# Reading a nanobody interface on a YceI family protein

The target, a YceI family protein from an unclassified Endozoicomonas: MRFQPAPINSKGKKMKKILLFLLVLTACGLSNAAQYELNRDISRVSFATVKLEYVIEPASISSLTGSINETGLLTLDIPISGIDTGIGIRNERLNKLFFQSDLFPSAKVSAQISKSLLALGTVVKQLTVPAKVTLYGQTQELEFPVNVVKCGDLLSVASTEPVIIRASQFGVPAKNLTELAKTVGQIPISETVPVNFSLVFSK

The starting binder, a 117-residue nanobody: QLQLVESGGGLVQAGGSMRLSCAASGSISNYIMGWHRQAPGKQRELVAAIYLGDSGADDSVKGRFTISRDNTKNTVYLQMNSLKVEDTAVYYCARDSNDPSDEYTYWGQGTQVTVSS

In silico complex, binder last:
């Protein structure tokens, strides 16, 4: 973009347009800011896989994004590509075979945060938060027991107990689990997993 | 079910003061309590909230309105100073819910505040 200041006398209209242009760009940037943004570096979703009926293997999802907007709408985008089991080929198989992340690349969460909670400077409460969860293209409303800690510009939301997720609740076909199991000698793998999270938002 | 009853509304001149009360039929001590208002033709909006020893107010009333409570009387107050005509609304008391078996928010019936010029 070629930007050249114009002389003030014969091109005063150009100077006004340039100055107005800069003000509009600044205002547009400010008007697009969310009230809170998720800190991706310290926020995590944790779960565990269960195989052979009793072998529990921890896993996590990182690189999630999220915000709470001016109306108190909380949204999260949880990329399936962020799954980390500690084993690269297992991550790939969960993406390709189980979650089909080429079709359904992320889980999404939305919840309404009360404006009263947002107006307070300090909050220490245990709540049960209803949220809409979209996974594999299907949306379910789930309830999440959490601790909410708010101090100044920081808002922490952490589960107080695991939430049990069954993949079939979201329409994940049984054949996806069968295809995953074939890659590991057809051992039993549970479609049901415990899920926890620790989320940190800041202004 | 919890009941919230607002009182203290009425007609007041601009620049004046008024105190609203909200009597609860049950405990308020561990809940977020709030005042909301609804002007004719507008959506209900938060005015102020209180939780334990902390409070906050909407920017439109900050410095003019103060929320407080008396847990022994199960009562929440809104002290309104330097009232403006645009403060004219029905004022509602509200309580959040800590228990998943309860509704999220309980509302009173409201009390009318009218600020005349």
């Amino acid at each position: 973009m070629r930007f050249q200041p114009a002389p003030i006398n014969s091109k005063g209209k150009k100077m006004k347009k340039i100055l107005l242009f800069l003000l509009v760009l600044t205002a547009c940037g400010l008007s697009n800011a969310a009230q809170y943004e998720l800190n991706r570096d310290i926020s995590r979703v944790s779960f565990a896989t269960v195989k052979l009926e009793y072998v529990i293997e921890p896993a996590s999802i990182s690189s999630l994004t999220g915000s709470i907007n001016e109306t108190g709408l909380l949204t999260l985008d949880i990329p399936i590509s962020g799954i980390d089991t500690g084993i690269g080929i297992r991550n790939e198989r969960l993406n390709k075979l189980f979650f089909q992340s080429d079709l359904f690349p992320s889980a999404k969460v939305s919840a309404q945060i009360s404006k009263s909670l947002l107006a307070l400077g300090t909050v220490v409460k245990q709540l049960t938060v209803p949220a809409k969860v979209t996974l594999y293209g299907q949306t379910q409303e789930l309830e999440f027991p959490v601790n909410v800690v708010k101090c100044g510009d920081l808002l922490s939301v952490a589960s107080t107990e695991p939430v049990i997720i069954r993949a079939s609740q979201f329409g994940v076909p049984a054949k996806n689990l069968t295809e995953l199991a074939k890659t590991v000698g057809q051992i039993p793998i549970s479609e049901t997993v415990p899920v926890n999270f620790s989320l940190v938002f800041s202004k | 079910q919890l009941q919230l009853v607002e009182s203290g509304g009425g007609l007041v001149q601009a620049g004046g003061s008024m105190r609203l009360s909200c009597a609860a039929s049950g405990s308020i001590s561990n809940y977020i309590m709030g005042w909301h208002r609804q002007a004719p033709g507008k959506q209900r909006e938060l005015v102020a909230a209180i939780y334990l020893g902390d409070s906050g107010a909407d920017d439109s009333v900050k410095g003019r309105f103060t929320i407080s409570r008396d847990n022994t009387k199960n009562t929440v107050y809104l002290q309104m100073n330097s009232l403006k005509v645009e403060d004219t609304a029905v004022y509602y008391c509200a309580r959040d819910s800590n228990d998943p078996s309860d509704e999220y928010t309980y509302w009173g019936q409201g009390t009318q505040v009218t600020v005349s010029s």

The site centers on a short target helix around Ser116 and Leu117, a turn through Leu120 and Gly121, and a strand from Thr122 to Pro130. The binder's Ile32, Leu46 and Ala49 rest against the helix, while its Tyr51 and Asp54 hydrogen-bond to the target backbone. From CDR3, Asp96 forms a salt bridge with target Lys125.

Numbering is sequential along each chain and follows no antibody scheme. All structures and binding effects here are computed, and none has been tested experimentally. Each mutant is compared with its parent, the best design so far.

## 1. Pro100→Ala and Asp102→Ser

If we make Pro100→Ala and Asp102→Ser in CDR3, do we lose affinity?

Prediction: No, we gain it. Pro100 leans on target Thr128, whereas Ala100 forms a backbone hydrogen bond with it and packs against target Val129. Proline has no amide hydrogen, so replacing it plausibly eases pairing with the strand. Position 102 has no steady contact either way, though losing its charge may also help. Both mutations carry forward.

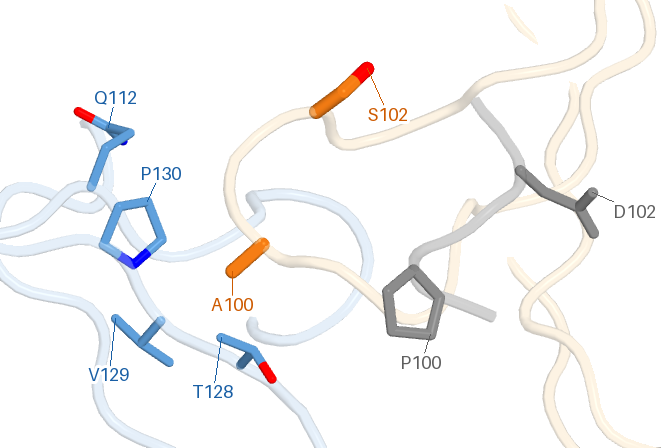
Pro100→Ala and Asp102→Ser near target Thr128, Val129 and Pro130, with the old binder laid onto the new pose (old side chains gray, new ones orange, target residues blue). Each close-up shows one of several predicted models, with close polar atoms joined by dashes; only those that persist from model to model count as bonds in the text.

## 2. Gly56→Arg and Asp96→Pro

Can you tell me whether Gly56→Arg with Asp96→Pro improves or worsens binding?

Prediction: It worsens it greatly. In the parent, Gly56 of CDR2 grazes target Ala119 and Leu120, and Asp96 now lacks a steady partner. The mutant cannot be placed reliably, so we cannot tell whether arginine's bulk or proline's rigidity matters more.

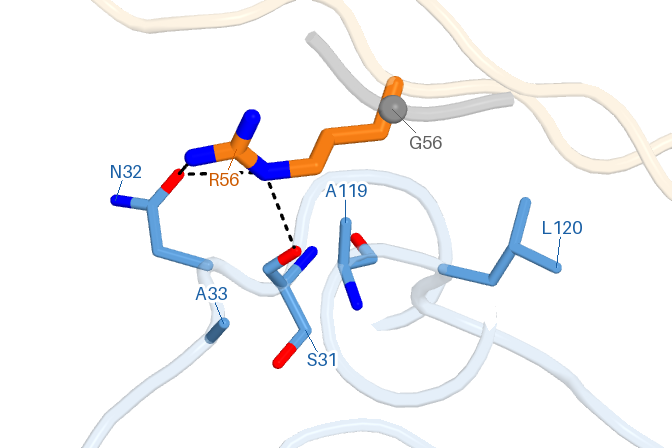
Gly56→Arg near target Ser31, Asn32, Ala33, Ala119 and Leu120.

## 3. Gly56→Glu

Could Gly56→Glu cost the binder some of its grip?

Prediction: Yes, the grip loosens. Glutamate turns a glancing contact with target Ala119 into packing, and CDR3 gains contacts with target Ser114, Thr128 and Pro130. These gains do not explain the decline. Perhaps the position needs glycine's small size or backbone freedom. Gly56 stays.

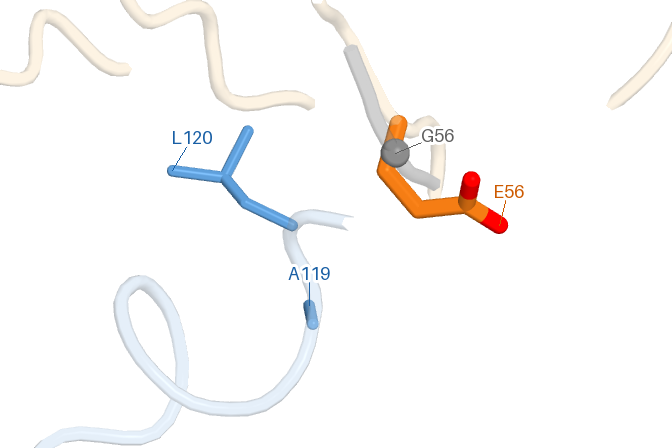
Gly56→Glu beside target Ala119 and Leu120.

## 4. Asp54→His and Asp96→Tyr

What's the binding verdict on Asp54→His with Asp96→Tyr?

Prediction: Unfavorable, with much weaker binding. The parent's Asp54 hydrogen-bonds to the backbone of target Gly121 and Thr122, an arrangement a histidine ring may struggle to copy. With no trustworthy pose and a bulky tyrosine also arriving, the cause remains open.

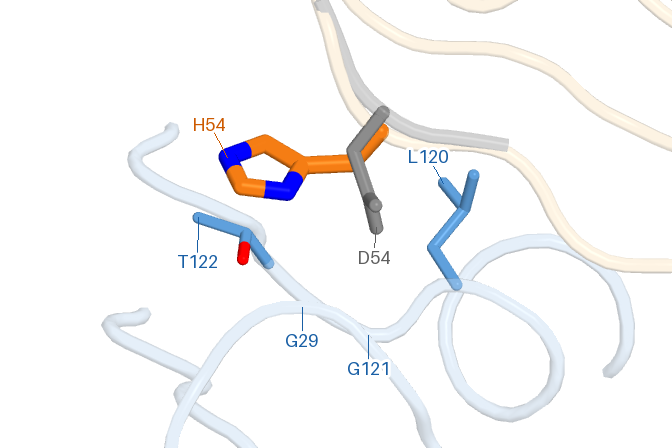
Asp54→His near target Leu120, Gly121 and Thr122, with the mutant laid onto the parent's pose.

## 5. Asp99→Ser and Ala100→Met

Can you say how binding shifts, if at all, with Asp99→Ser and Ala100→Met?

Prediction: It shifts upward. Met100 keeps alanine's contacts with target Thr128 and Val129 and reaches farther, to Ile113 and Leu127. A flexible, nonpolar side chain suits such hydrophobic neighbors. Position 99 still only brushes the target, while binder Asn98 gains a backbone bond to target Thr128. The pair shares the credit and enters the new parent.

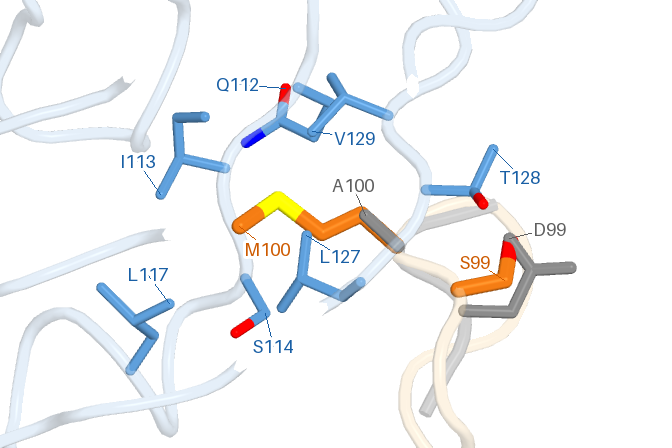
Ala100→Met and Asp99→Ser among target Ile113, Leu127, Thr128 and Val129.

## 6. Ser102→Pro

If we make Ser102→Pro, do we lose affinity?

Prediction: No, we gain it. Neither residue touches the target steadily here, so contacts offer no explanation. Proline may stiffen CDR3 in a useful shape. It is carried forward.

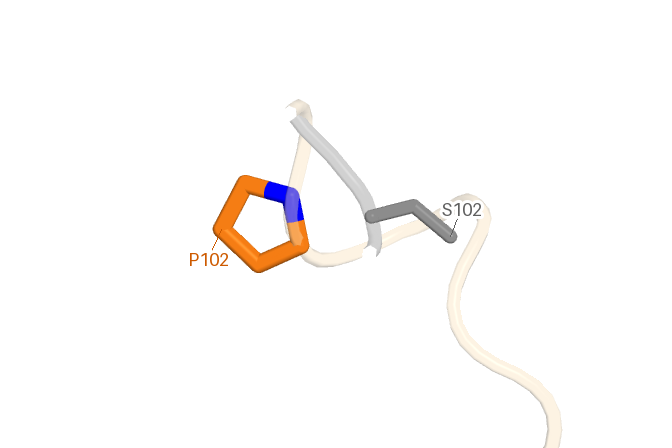
Ser102→Pro, with no target residue close enough to draw.

## 7. Tyr51→Ala and Asp54→Val

Does Tyr51→Ala with Asp54→Val improve or worsen binding?

Prediction: It worsens it sharply. Tyr51 lies against target Leu120, Val123 and Lys125 and hydrogen-bonds to the Val124 backbone, while Asp54 holds the neighboring turn. Alanine cannot cover that surface, and valine's side chain cannot hydrogen-bond. Either loss could matter, but no dependable pose emerges.

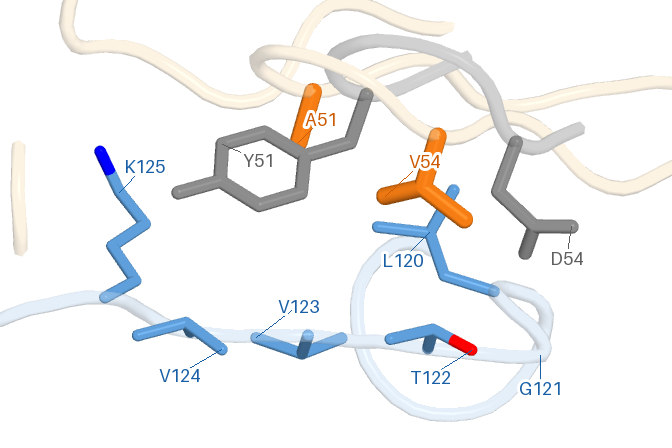
Tyr51→Ala and Asp54→Val along target Leu120 through Lys125.

## 8. Asn98→Thr

Could Asn98→Thr cost the binder some of its grip?

Prediction: Yes, the grip loosens. The backbone bond to target Thr128 survives, and binder Ser99 and Met100 even add contacts, so the loss has no obvious source at the interface. Threonine branches at its beta carbon, which may strain the loop. The parent keeps Asn98.

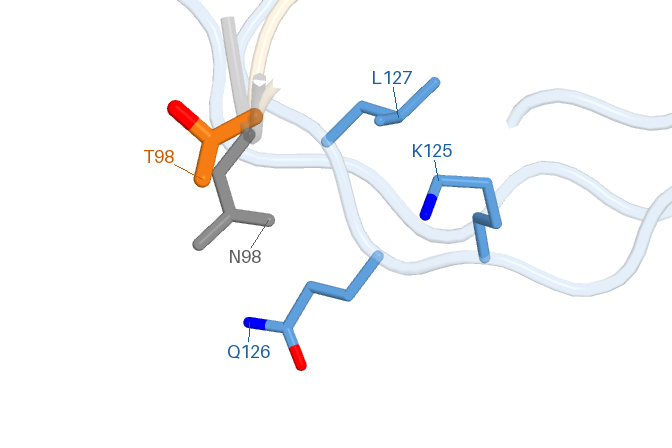
Asn98→Thr beside target Lys125, Gln126 and Leu127.

## 9. Ser97→Lys

What's the binding verdict on Ser97→Lys?

Prediction: Favorable, with stronger binding. Serine skims target Lys125 and Leu127, and lysine finds no lasting partner, so the benefit seems indirect. Binder Met100 gains a backbone bond to target Ser114 and packing against Leu117. Binder Asn98 adds a bond to target Thr128, although Ile32 loses touch with target Lys125. The loop may be settling more snugly, and Lys97 joins the parent.

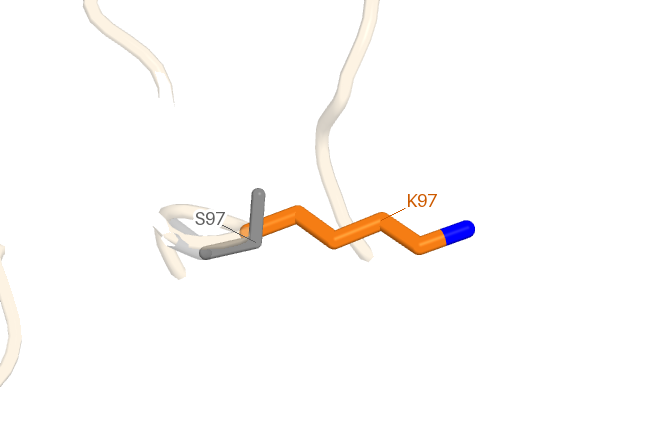
Ser97→Lys, with no target residue near enough to show.

## 10. Met100→Gln

How does binding shift, if at all, with Met100→Gln?

Prediction: It shifts far downward. Met100 now nestles among target Ile113, Leu117, Leu127, Val129, Val148 and Val157. Glutamine, similar in length but polar, hydrogen-bonds to target Ser114 and gives up Ile113, Val148 and Val157. Polar bonds apparently cannot repay the lost hydrophobic burial. Methionine stays.

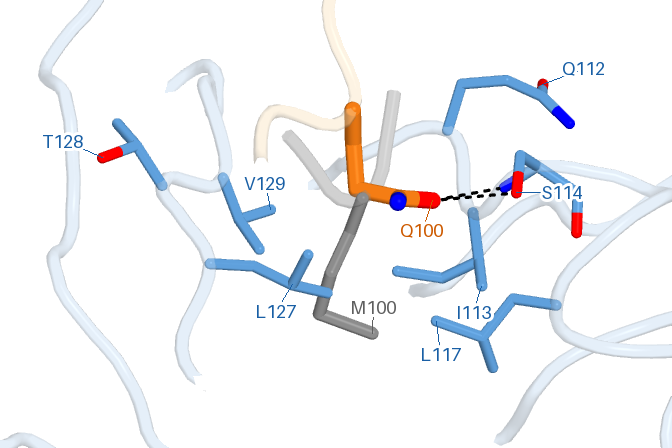
Met100→Gln among target Ile113, Ser114, Leu117, Leu127 and Val129.

## 11. Ser99→Met and Met100→Trp

If we make Ser99→Met and Met100→Trp, do we lose affinity?

Prediction: Yes, affinity falls steeply. Tryptophan reaches much of the same pocket, plus target Leu74, but loses the backbone bond to Thr128. Met99 engages target Ser114, Lys125 and Leu127, while binder Asn30, Ala49 and Tyr51 lose contacts. The combined bulk may push the rest of the binder out of place.

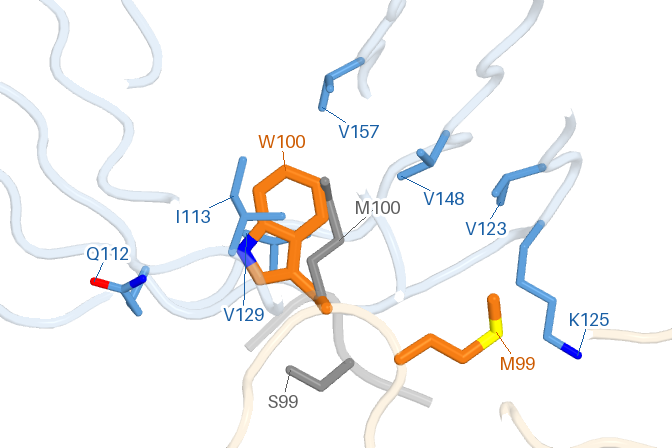
Met100→Trp and Ser99→Met near target Ile113, Lys125, Val129, Val148 and Val157.

## 12. Asp96→Glu

Can you tell me whether Asp96→Glu improves or worsens binding?

Prediction: It worsens it greatly. In this parent, Asp96 makes the salt bridge to target Lys125. Glutamate has the same charge but is one carbon longer, and it hydrogen-bonds to target Ser114 and Ser116 instead. Where the charge sits seems to matter, so even a conservative swap can be costly.

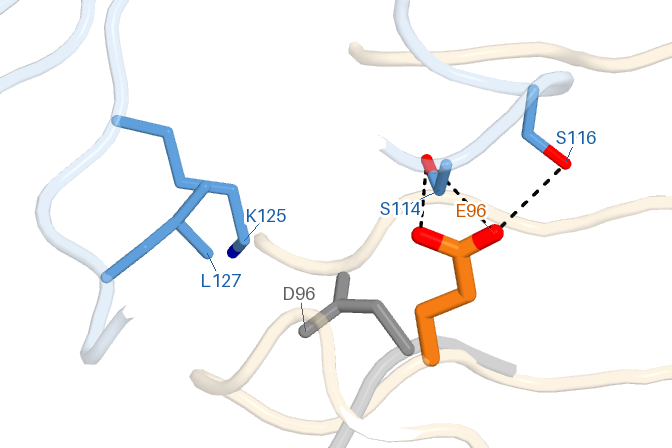
Asp96→Glu near target Ser114, Ser116 and Lys125.

## 13. Asp54→Gly and Asp96→Asn

Could Asp54→Gly with Asp96→Asn cost the binder some of its grip?

Prediction: Yes, the grip loosens drastically. Glycine removes the side chain that holds target Gly121 and Thr122, and asparagine removes the charge facing target Lys125. Both are plausible causes, but the mutant's placement is too uncertain to interpret.

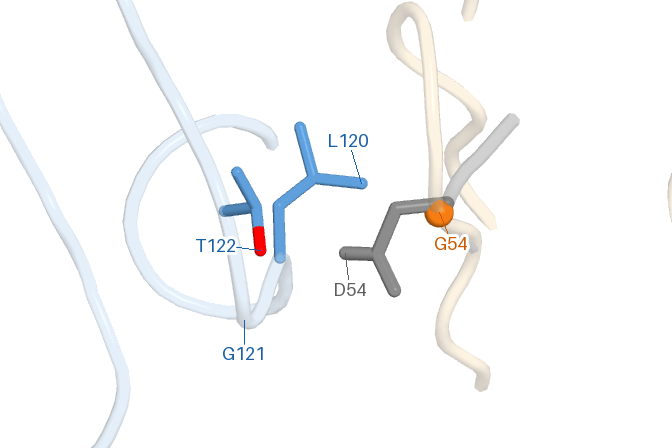
Asp54→Gly near target Leu120, Gly121 and Thr122, with the mutant laid onto the parent's pose.

## 14. Ala49→Leu and Tyr104→Phe

What's the binding verdict on Ala49→Leu with Tyr104→Phe?

Prediction: Unfavorable, with far weaker binding. Ala49 fits against target Ser116 and Leu120, where leucine may be too large. Tyr104 rests on target Pro130, and phenylalanine keeps the ring but drops the hydroxyl. Without a reliable pose or separate mutants, neither can be singled out.

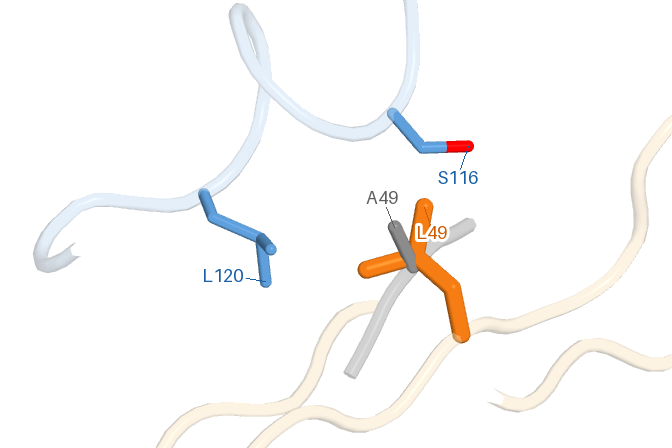
Ala49→Leu beside target Ser116 and Leu120.

## 15. Ser99→Asp and Ser101→Asp

Could you tell me how binding shifts, if at all, with Ser99→Asp and Ser101→Asp?

Prediction: It shifts sharply downward. Position 99 still grazes the strand, and position 101 still meets target Pro130. However, binder Met100 loses target Val157, and Asn98 trades a bond to target Thr128 for one to Lys125. Closely spaced negative charges may disturb the loop. Both serines stay.

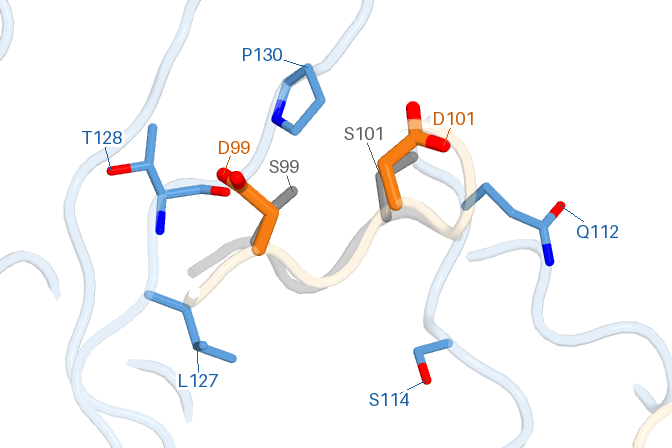
Ser101→Asp and Ser99→Asp near target Gln112, Leu127, Thr128 and Pro130.

## 16. Asn98→Ile

If we make Asn98→Ile, do we lose affinity?

Prediction: Yes, a great deal. Isoleucine adds packing against target Leu127 and keeps the backbone pairing with Thr128, but the additional hydrogen bond to that residue disappears. Like threonine, it is beta-branched, which suggests that this shape fits the position poorly.

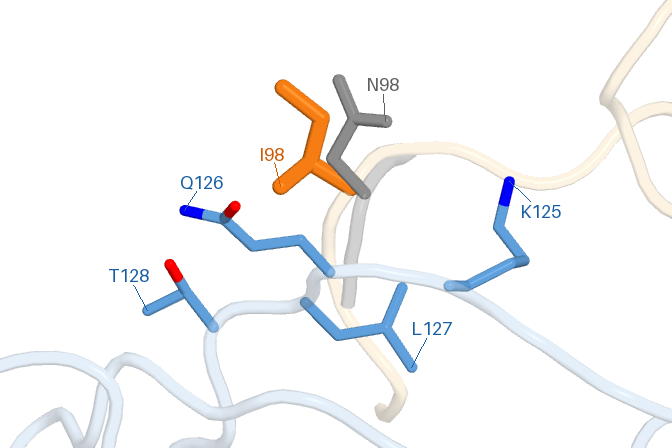
Asn98→Ile along target Lys125 through Thr128.

## 17. Gly56→Tyr and Asp96→Gln

Does Gly56→Tyr with Asp96→Gln improve or worsen binding?

Prediction: It worsens it severely. Tyrosine settles against target Ala119, while glutamine exchanges the salt bridge with target Lys125 for a hydrogen bond to Ser114. This echoes the single glutamate mutants at both positions, so each mutation may contribute. The parent stands.

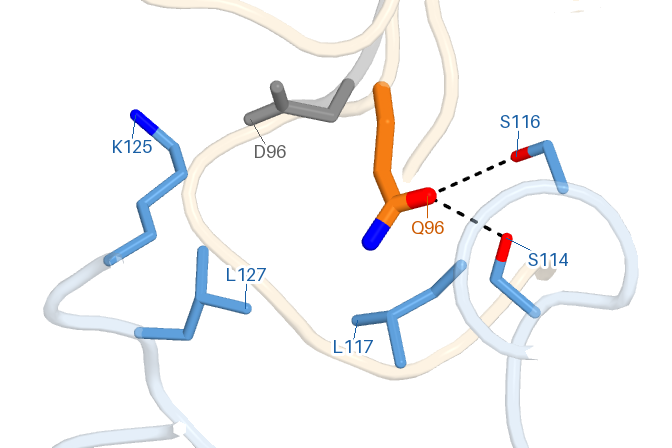
Asp96→Gln near target Ser114, Ser116 and Lys125.

## What this target wants from a binder

The best design is mutant 9, predicted to bind far better than the start and with a confidently modeled interface. It differs from the start by Ser97→Lys, Asp99→Ser, Pro100→Met and Asp102→Pro.

Its sequence: QLQLVESGGGLVQAGGSMRLSCAASGSISNYIMGWHRQAPGKQRELVAAIYLGDSGADDSVKGRFTISRDNTKNTVYLQMNSLKVEDTAVYYCARDKNSMSPEYTYWGQGTQVTVSS

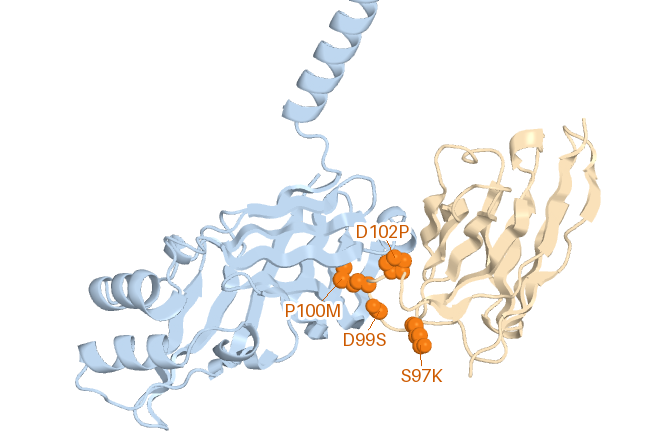
The final complex, with the target pale blue, the binder pale orange and the side chains that differ from the start as orange spheres.

The predictions favor a CDR3 whose backbone pairs with target Ser114 and Thr128 while a flexible, nonpolar Met100 fills the hydrophobic pocket beside them. They also favor the short acid Asp96 facing target Lys125, and asparagine at 98. Lys97 and Pro102 seem to help through loop shape, with Pro102 also meeting target Gln112 through Ser114 in the final model.

In CDR2, the favored arrangement keeps small Ala49 and Gly56 by the target helix, aromatic Tyr51 on the strand, and Asp54 bonded to the turn, although most of that evidence comes from paired mutations.

The models argue against a polar side chain at binder position 100, beta branching at 98, and moving or removing the charge at 96. They likewise disfavor added bulk at 99 and 100 together, and a pair of acids at 99 and 101.